# Antibody variants against a tail fiber assembly protein

The target is a tail fiber assembly protein from Enterobacteriaceae: MDNKMLTLKNLTRYTPETYISGVIYLRDDEGNDWYESQKLFREDTWKIVYGDDGIICSCAKDVSMLYPVDMSVTEVEALPAGFDADLTWRFDGTSIVKIPQQSV

The starting antibody Fv, with heavy and light chains each numbered sequentially: VH: QVQLQESGPGLVKPSETLSVTCTVSGGSIFEGAYIWGWIRQPPGKGLEWIGSIDHIRKTYYNPSLKSRVTISVDTSKNQFSLKLSSVTAADTAVYYCARGSLNEGGKLYSGGQPPFEHWGQGTLVTVSS VL: DIQMTQSPSTLSASVGDSVTITCRASQSIDSFLAWYQQKPGKAPKLLIYKASTLQSGVPSRFSGSGSGTEFTLTISSLQPDDFATYYCQQFYDSPTTFGQGTKLEIK

Structure prediction before any mutation:
């Protein structure tokens, strides 16, 4: 398999046995907690946030700055030239690709 | 360090559309999980939230204004803009753009609309004949 | 809409005093309250969020407390730089709303 690029798929809300009132807790499809999993991401990678359609809505190098409610998070080594989390890029499961823009 | 700067028309005639643009520098609008808001302050009066746009382009409008308000982003210029239609003298105010974080110190908070930690300097828009 | 009422509207104090400004919500907002300082001709500056958490770089003489419907901002040992207008904001429910402001003036 590929090198240790971490993905947390479909982070959805749950209530753990111990929790802080007013704080949102998330777990992925495999039951991994969002806060506990943050330490598993590399510091030198970009973390991208995307929905079921792969459209990337957010990114950061500091994973603790993300808000991935009902989304997936994947780390990547680098961002493509001209990248911005402006809804014109998608993650296809392997790569960040530009969404084709409609021409008239 | 992120900086926000408003630019607006200064003077708008009644019944026309007020348009203000916020230029963001020192970071991308969509890097991280931020909400981008418009707040206004009539001279000598308090603060009123107009609306916001978040990182997934969902818009939130004050119900008192929502029939007249549009907030949009221009990602190529790293800007977000306010349009307020059918203005009257009551719309005379300093217009501020601001940023709030959906993620507070690494914790995800419910509550919907975070406080605004970063503000532009404001731009006065006067509605006058 | 959740209405935020500040008291007093104006407060006179001297350098070195301690003062308390009150903000009341028309319904419970849990701890989802922020405090701002605004000087003439300047944008508001966030001081405190989540009722009691100091924003980075804010002097420790500022403190906030309260939950539910009643909140206070306390400024101990007033400095010349602290004479300004203070606003509270609820961020519990949409639309987010501000108090009408409290002007802190030098006596």
């Amino acid at each position: 398999m590929d090198n240790k690029m971490l993905t947390l798929k479909n982070l959805t809300r749950y209530t753990p046995e111990t929790y802080i009132s007013g704080v949102i807790y998330l777990r992925d499809d495999e039951g991994n907690d969002w806060y506990e999993s943050q330490k598993l991401f590399r510091e030198d990678t970009w973390k991208i946030v995307y929905g079921d359609d792969g459209i990337i809505c957010s990114c950061a190098k500091d994973v603790s700055m993300l808000y991935p409610v009902d989304m997936s998070v994947t780390e990547v080594e680098a961002l493509p030239a001209g990248f911005d989390a402006d809804l014109t890029w998608r993650f296809d499961g392997t790569s960040i690709v530009k969404i084709p823009q409609q021409s008239v | 360090q992120v900086q926000l700067q408003e630019s607006g028309p200064g003077l708008v005639k009644p019944s026309e559309t007020l348009s203000v643009t916020c230029t963001v520098s020192g970071g991308s609008i969509f890097e991280g999980a931020y909400i981008w808001g418009w707040i206004r302050q009539p001279p000598g009066k308090g603060l009123e939230w107009i609306g916001s746009i978040d990182h997934i382009r969902k818009t939130y409008y004050n119900p008192s204004l929502k029939s007249r308000v549009t907030i949009s982003v221009d990602t190529s210029k790293n800007q977000f803009s306010l349009k307020l239609s059918s203005v009257t003298a009551a719309d005379t105010a300093v217009y501020y753009c601001a940023r709030g974080s959906l993620n507070e110190g690494g914790k995800l908070y419910s509550g919907g609309q975070p406080p605004f930690e970063h503000w532009g300097q404001g731009t006065l828009v006067t509605v006058s004949s | 809409d959740i209405q935020m009422t500040q008291s007093p509207s104006t407060l006179s104090a001297s350098v070195g005093d301690s003062v308390t400004i009150t903000c009341r919500a028309s319904q419970s907002i849990d701890s989802f309250l922020a405090w701002y300082q605004q000087k003439p001709g300047k944008a508001p500056k966030l001081l405190i969020y989540k009722a009691s958490t100091l924003q980075s770089g804010v002097p420790s003489r500022f403190s906030g407390s309260g939950s539910g419907t009643e909140f206070t901002l306390t400024i101990s040992s007033l400095q010349p730089d602290d004479f300004a207008t203070y606003y509270c904001q609820q961020f519990y429910d949409s639309p987010t709303t501000f108090g009408q402001g409290t002007k802190l003036e030098i006596k």

All structures and binding effects here are computed estimates that experiments would need to confirm.

## 1. Heavy Y109->N

Heavy Y109, in CDR-H3, rests against target V23. What happens with a small, polar asparagine in its place?

Result: The substitution is predicted to weaken binding sharply, and no reliable pose emerges. This design may depend on the ring covering a hydrophobic valine.

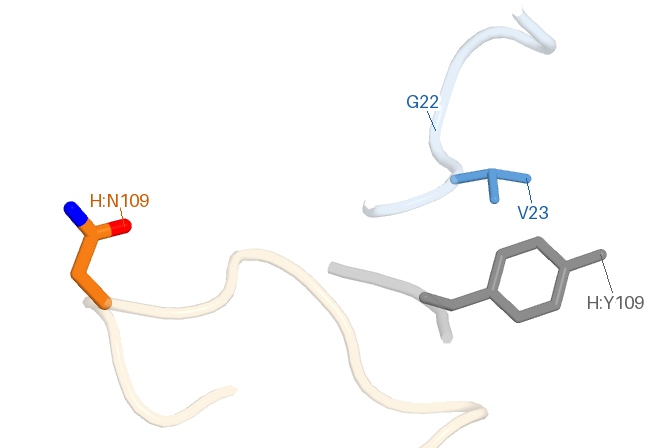
Heavy Y109->N overlaid on the starting pose near target G22 and V23, with the old side chain gray, the new one orange and target residues blue. Each close-up shows one of several predicted models, with close polar atoms joined by dashes; some don't hold up in repeat predictions, and the text doesn't count them.

## 2. Heavy S110->T

Heavy S110, also in CDR-H3, forms a backbone-to-backbone hydrogen bond with target G22 and touches I24. What does threonine's extra methyl group do?

Result: It is predicted to weaken binding. Threonine keeps both interactions, presses against G22 and adds a hydrogen bond to its backbone. The contacts do not explain the loss, though branching near the main chain may strain the loop.

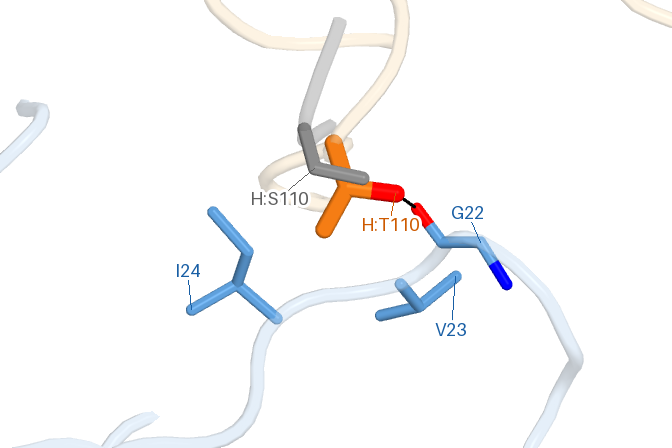
Heavy S110->T with target G22, V23 and I24.

## 3. Heavy K107->G and S110->F

In CDR-H3, heavy K107 grazes target V23 and Y35, while heavy S110 meets G22 and I24. How does removing one side chain and enlarging the other work out?

Result: Predicted binding weakens greatly, with no dependable pose. Glycine could loosen the loop or phenylalanine could crowd it; their effects cannot be separated.

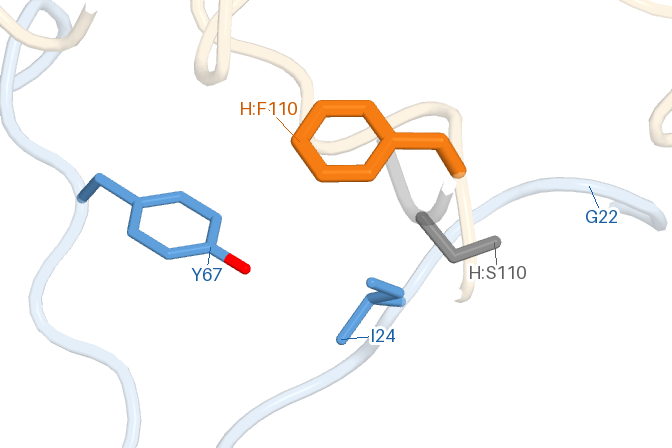
Heavy S110->F with target G22, I24 and Y67.

## 4. Heavy S110->I

How does hydrophobic isoleucine compare with heavy S110 beside target G22 and I24?

Result: This variant is predicted to weaken binding. The backbone bond survives, and isoleucine touches both target residues. Like threonine, it branches at the beta carbon, which suggests that this shape suits the position poorly.

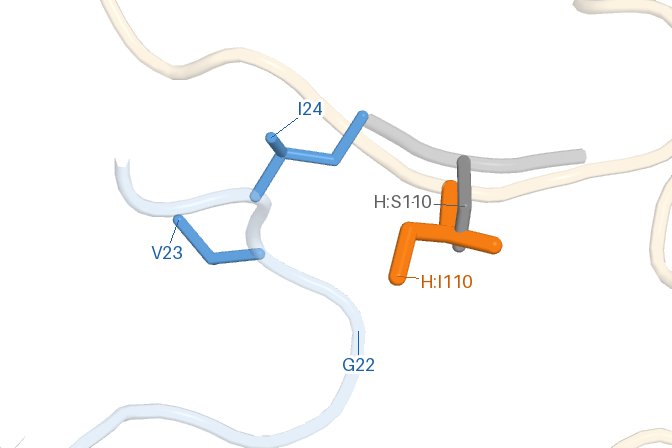
Heavy S110->I with target G22, V23 and I24.

## 5. Heavy R57->K and G106->P

Heavy R57, in CDR-H2, lies against target L87. Heavy G106, in CDR-H3, only brushes target Y35, Q38 and S64. What follows from pairing lysine with proline?

Result: Together they are predicted to weaken binding severely, leaving the pose uncertain. Lysine preserves the charge, so the rigid proline is the likelier cause, although this variant cannot establish that.

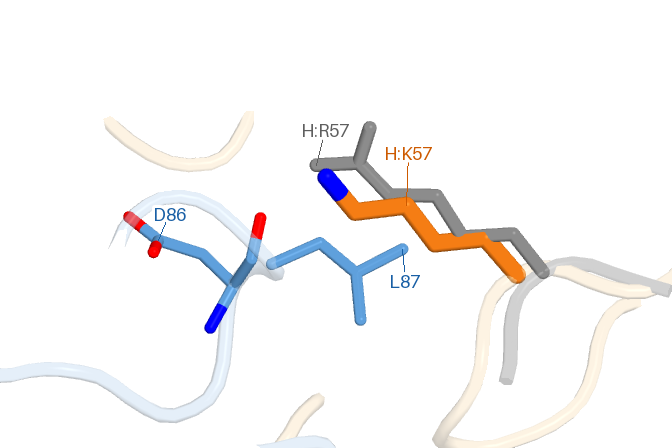
Heavy R57->K overlaid on the current lead's pose near target D86 and L87.

## 6. Heavy G106->N

Heavy G106 has no side chain to offer nearby target Y35, Q38 and S64. What if it gains a polar one?

Result: Asparagine is predicted to weaken binding, and the complex cannot be modelled reliably. The loop may need glycine's small size or backbone freedom here.

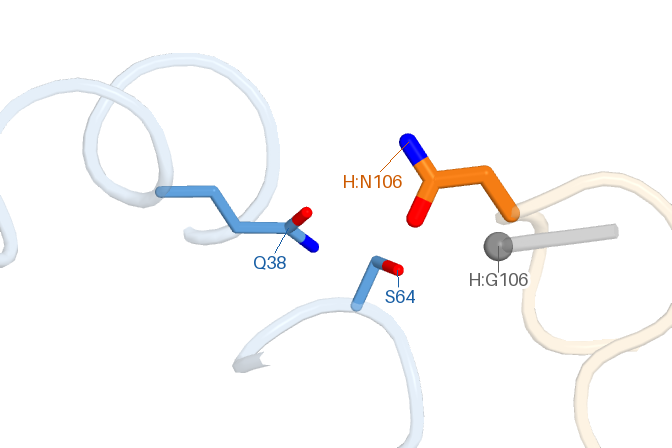
Heavy G106->N with target Q38 and S64.

## 7. Heavy K107->I and S110->D

Heavy K107 skims target V23 and Y35, and heavy S110 contacts G22 and I24. What do a hydrophobic residue and an acidic one do in these places?

Result: The pair is predicted to strengthen binding and becomes the current lead. Heavy I107 settles against target V23, while heavy D110 keeps serine's contacts. Isoleucine plausibly suits valine better than charged lysine does, and aspartate avoids beta branching, but neither can be credited alone.

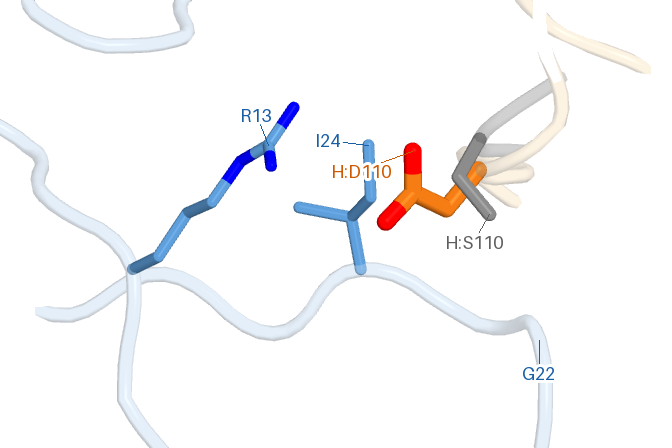
Heavy S110->D with target R13, G22 and I24.

## 8. Heavy L108->Y

Heavy L108, in CDR-H3, nestles among target L26, Y35 and Y67. Its backbone hydrogen-bonds to Y35 and to the backbone of I24. How does tyrosine fare here?

Result: Binding is predicted to weaken drastically, and no trustworthy pose is found. The ring is probably too large for this hydrophobic pocket.

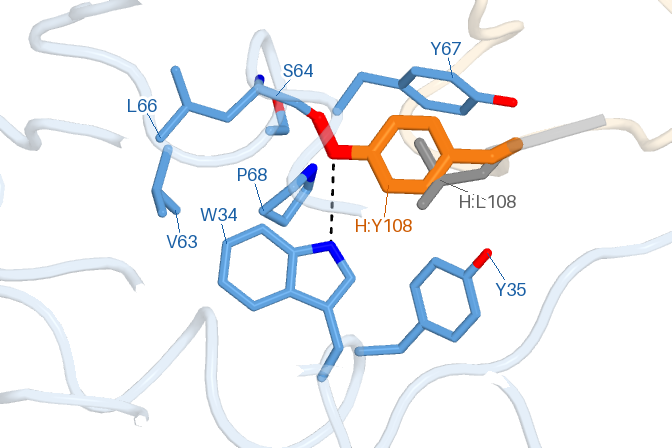
Heavy L108->Y with target W34, Y35, L66 and Y67 among its neighbors.

## 9. Heavy L108->Y and D110->S

Heavy L108 occupies the pocket by target L26, Y35 and Y67, and heavy D110 contacts G22 and I24. What if tyrosine is combined with a return to serine?

Result: Again the variant is predicted to weaken binding greatly, without a reliable pose. Tyrosine alone had a similar effect, so restoring serine apparently cannot compensate.

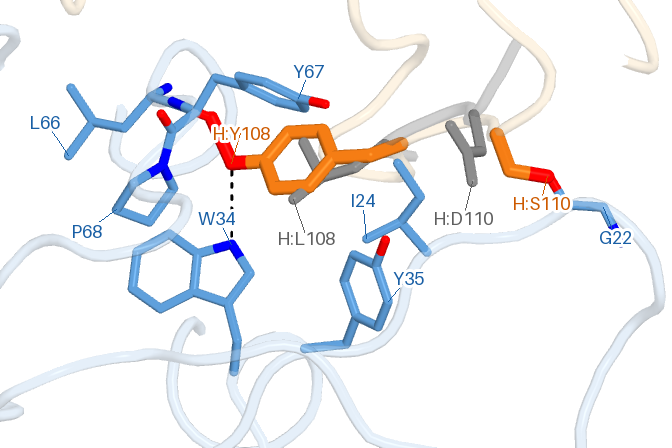
Heavy L108->Y and D110->S with target G22, I24, Y35 and Y67 among their neighbors.

## 10. Heavy I107->W

Heavy I107 leans on target V23. What does the much larger tryptophan change?

Result: Predicted binding stays about level, so isoleucine remains. Tryptophan reaches target I20 and Y35 as well as V23. Heavy Y109 also gains contact with target G22 and a hydrogen bond from its backbone to Y67. The position seems to have room for bulk without rewarding it.

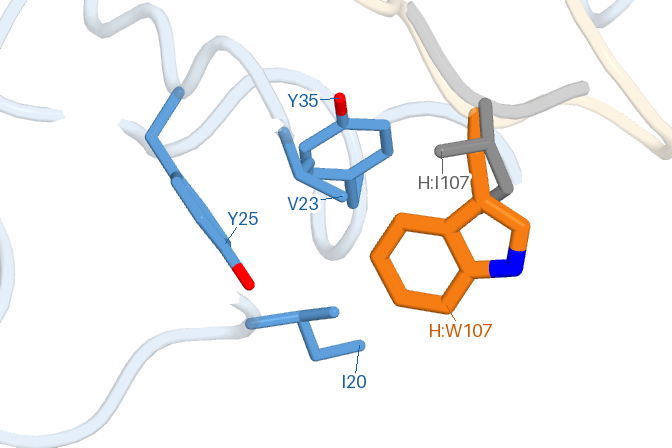
Heavy I107->W with target I20, V23, Y25 and Y35.

## 11. Heavy R57->K

Heavy R57 lies against target L87. What does lysine do on its own?

Result: It is predicted to leave binding essentially unchanged and is not kept. Lysine still touches L87, and light D30 gains a hydrogen bond to target S21. Either long, basic side chain seems adequate, which casts more suspicion on proline in variant 5, although the lead has since changed.

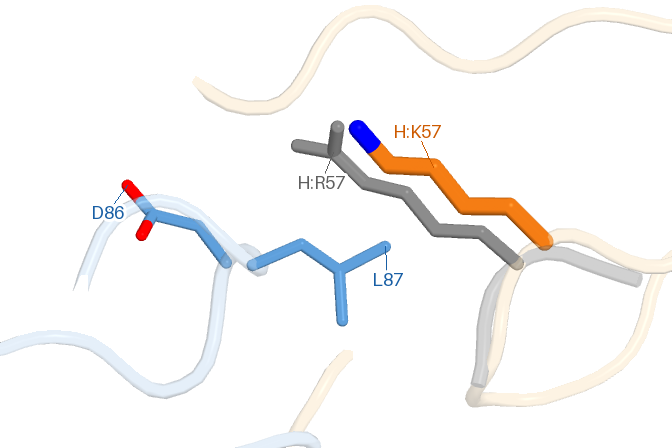
Heavy R57->K with target D86 and L87.

## 12. Heavy I56->L and G106->E

Heavy I56, in CDR-H2, sits against target C57 and M71, while heavy G106 lightly touches Y35, Q38 and S64. How do leucine and glutamate perform together?

Result: They are predicted to weaken binding markedly, and the pose is unresolved. Every variant replacing heavy G106 has lost ground, which points toward glutamate, but leucine may contribute.

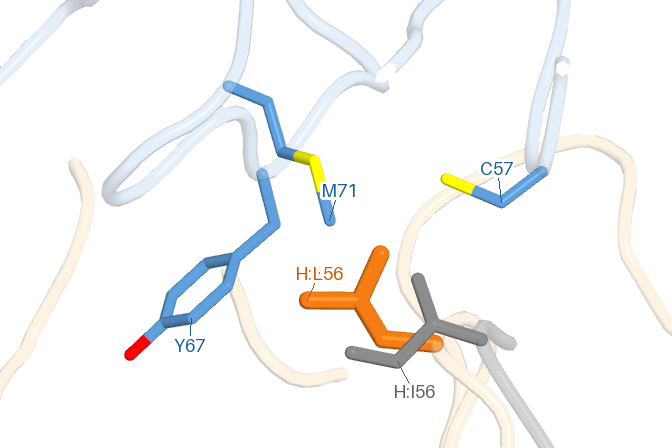
Heavy I56->L with target C57, Y67 and M71.

## 13. Heavy H55->Y

Heavy H55, in CDR-H2, contacts target Y67. What effect does a larger aromatic side chain have?

Result: No real change in binding is predicted, and histidine stays. Tyrosine keeps the Y67 contact, hydrogen-bonds to that residue's backbone and reaches target C57 and S58. Burying its hydroxyl may cost about as much as the added contacts return.

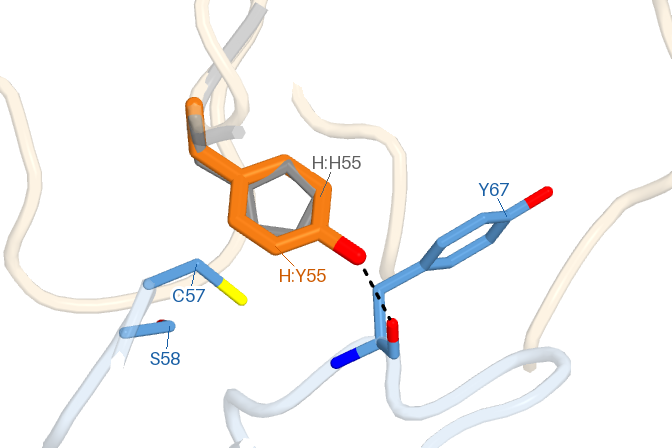
Heavy H55->Y with target C57, S58 and Y67.

## 14. Heavy Y109->N

Heavy Y109 still rests on target V23. How does asparagine behave now that the lead carries heavy I107 and D110?

Result: This time predicted binding holds roughly steady, and the lead keeps tyrosine. Asparagine only grazes target G22, I24 and Y67, and heavy A33 loses a backbone bond with target M65. Heavy I107 may now cover V23 well enough to make the ring dispensable, unlike in variant 1.

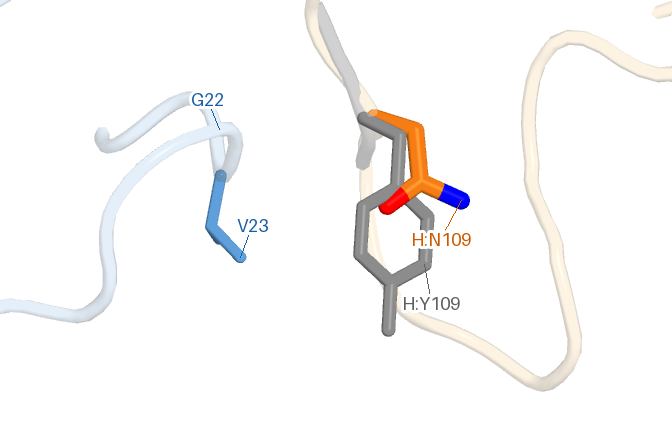
Heavy Y109->N with target G22 and V23.

## 15. Heavy N103->V

Heavy N103, in CDR-H3, hydrogen-bonds to the backbone of target S64 and L66 and touches M65. What happens with nonpolar valine?

Result: Valine is predicted to strengthen binding and joins the current lead. It gives up those interactions and packs against target Y67. Hydrophobic contact with the ring may be worth more than hydrogen bonds that must compete with water.

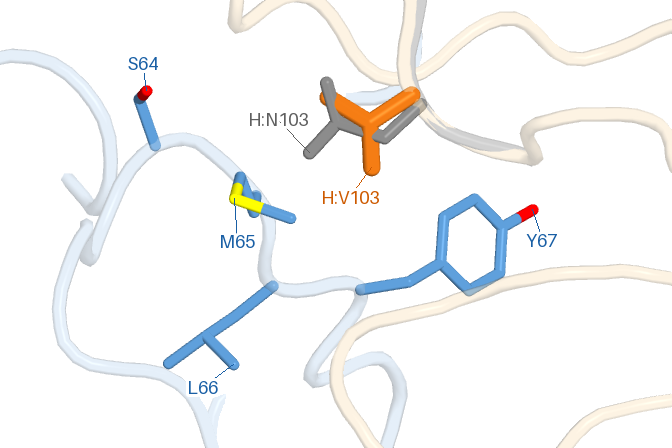
Heavy N103->V with target S64, M65, L66 and Y67.

## 16. Heavy L108->I

Heavy L108 touches target I24, L26, Y35 and Y67, with backbone hydrogen bonds to I24 and Y35. How does its isomer compare?

Result: Isoleucine is predicted to leave binding much the same and is not adopted here. It retains the hydrogen bonds and the packing with target I24 and Y67, but not with L26 and Y35. Heavy I107 now touches target Y35, perhaps offsetting the loss.

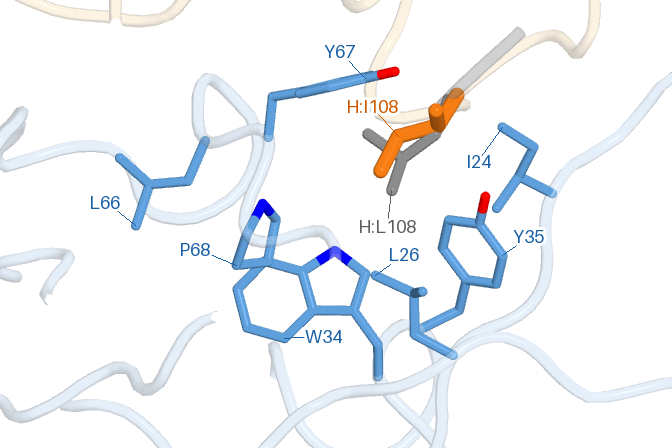
Heavy L108->I with target I24, L26, Y35 and Y67 among its neighbors.

## 17. Heavy G111->T

Heavy G111, in CDR-H3, makes no lasting contact with the target. What does threonine do there?

Result: The substitution is predicted to strengthen binding, giving a new lead. Threonine makes no persistent target contact either, and heavy R57 loses its contact with target D86. The contacts offer no explanation; threonine might steady the loop by limiting its flexibility.

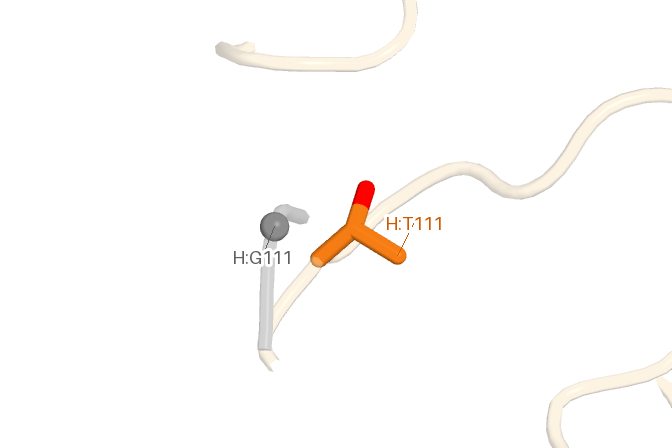
Heavy G111->T, with no target residue close enough to be drawn.

## 18. Heavy L108->I

Heavy L108 still sits among target I24, L26, Y35 and Y67. What does isoleucine do with heavy T111 present?

Result: Here it is predicted to strengthen binding and is kept. As in variant 16, it holds the backbone hydrogen bonds and packs against target I24 and Y67, so its contacts do not explain the difference. A loop altered by threonine may accommodate its shape better.

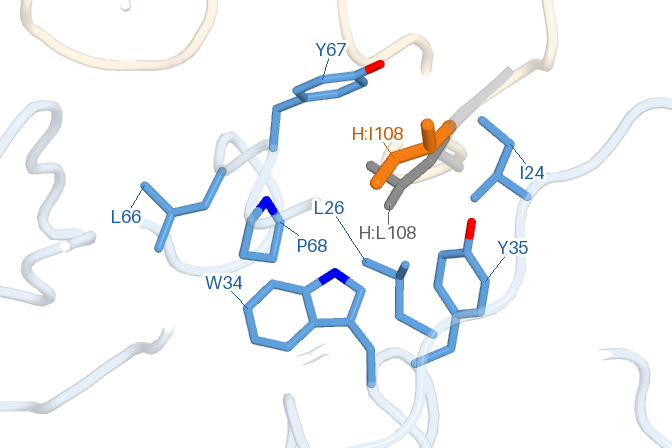
Heavy L108->I with target I24, L26, Y35 and Y67 among the surrounding residues.

## What this target wants from a binder

The best design carries heavy N103->V, K107->I, L108->I, S110->D and G111->T. It is predicted to bind far more strongly than the start, with a confidently modelled interface.

Its sequence is: VH: QVQLQESGPGLVKPSETLSVTCTVSGGSIFEGAYIWGWIRQPPGKGLEWIGSIDHIRKTYYNPSLKSRVTISVDTSKNQFSLKLSSVTAADTAVYYCARGSLVEGGIIYDTGQPPFEHWGQGTLVTVSS VL: DIQMTQSPSTLSASVGDSVTITCRASQSIDSFLAWYQQKPGKAPKLLIYKASTLQSGVPSRFSGSGSGTEFTLTISSLQPDDFATYYCQQFYDSPTTFGQGTKLEIK

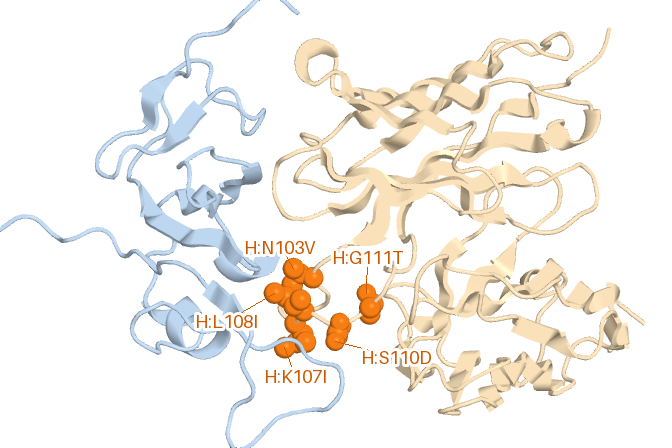
The final complex, with the target pale blue, the binder pale orange and side chains that differ from the start as orange spheres.

The predictions favor a CDR-H3 that grips the target's G22 to I24 loop through backbone hydrogen bonds from heavy I108 and D110, while covering hydrophobic surface nearby. Heavy A33, L102, V103 and I108 gather around target Y67, and heavy I107 and Y109 cover V23. In support, heavy I56 meets target C57 and M71, heavy R57 meets L87, heavy G32 bonds to S58 and C59, and light F32 rests on G22.

On the heavy chain, the favored choices are valine at 103, glycine at 106, a hydrophobic residue at 107, a medium aliphatic one at 108, and threonine at 111. Position 110 appears to suit a small, polar side chain without beta branching, with aspartate tested only alongside I107.

The predictions argue against replacing heavy G106, placing tyrosine at 108, or using threonine or isoleucine at 110. Extra contacts alone do not ensure a predicted gain, and substitutions at heavy 108 and 109 need judging together with the rest of the loop.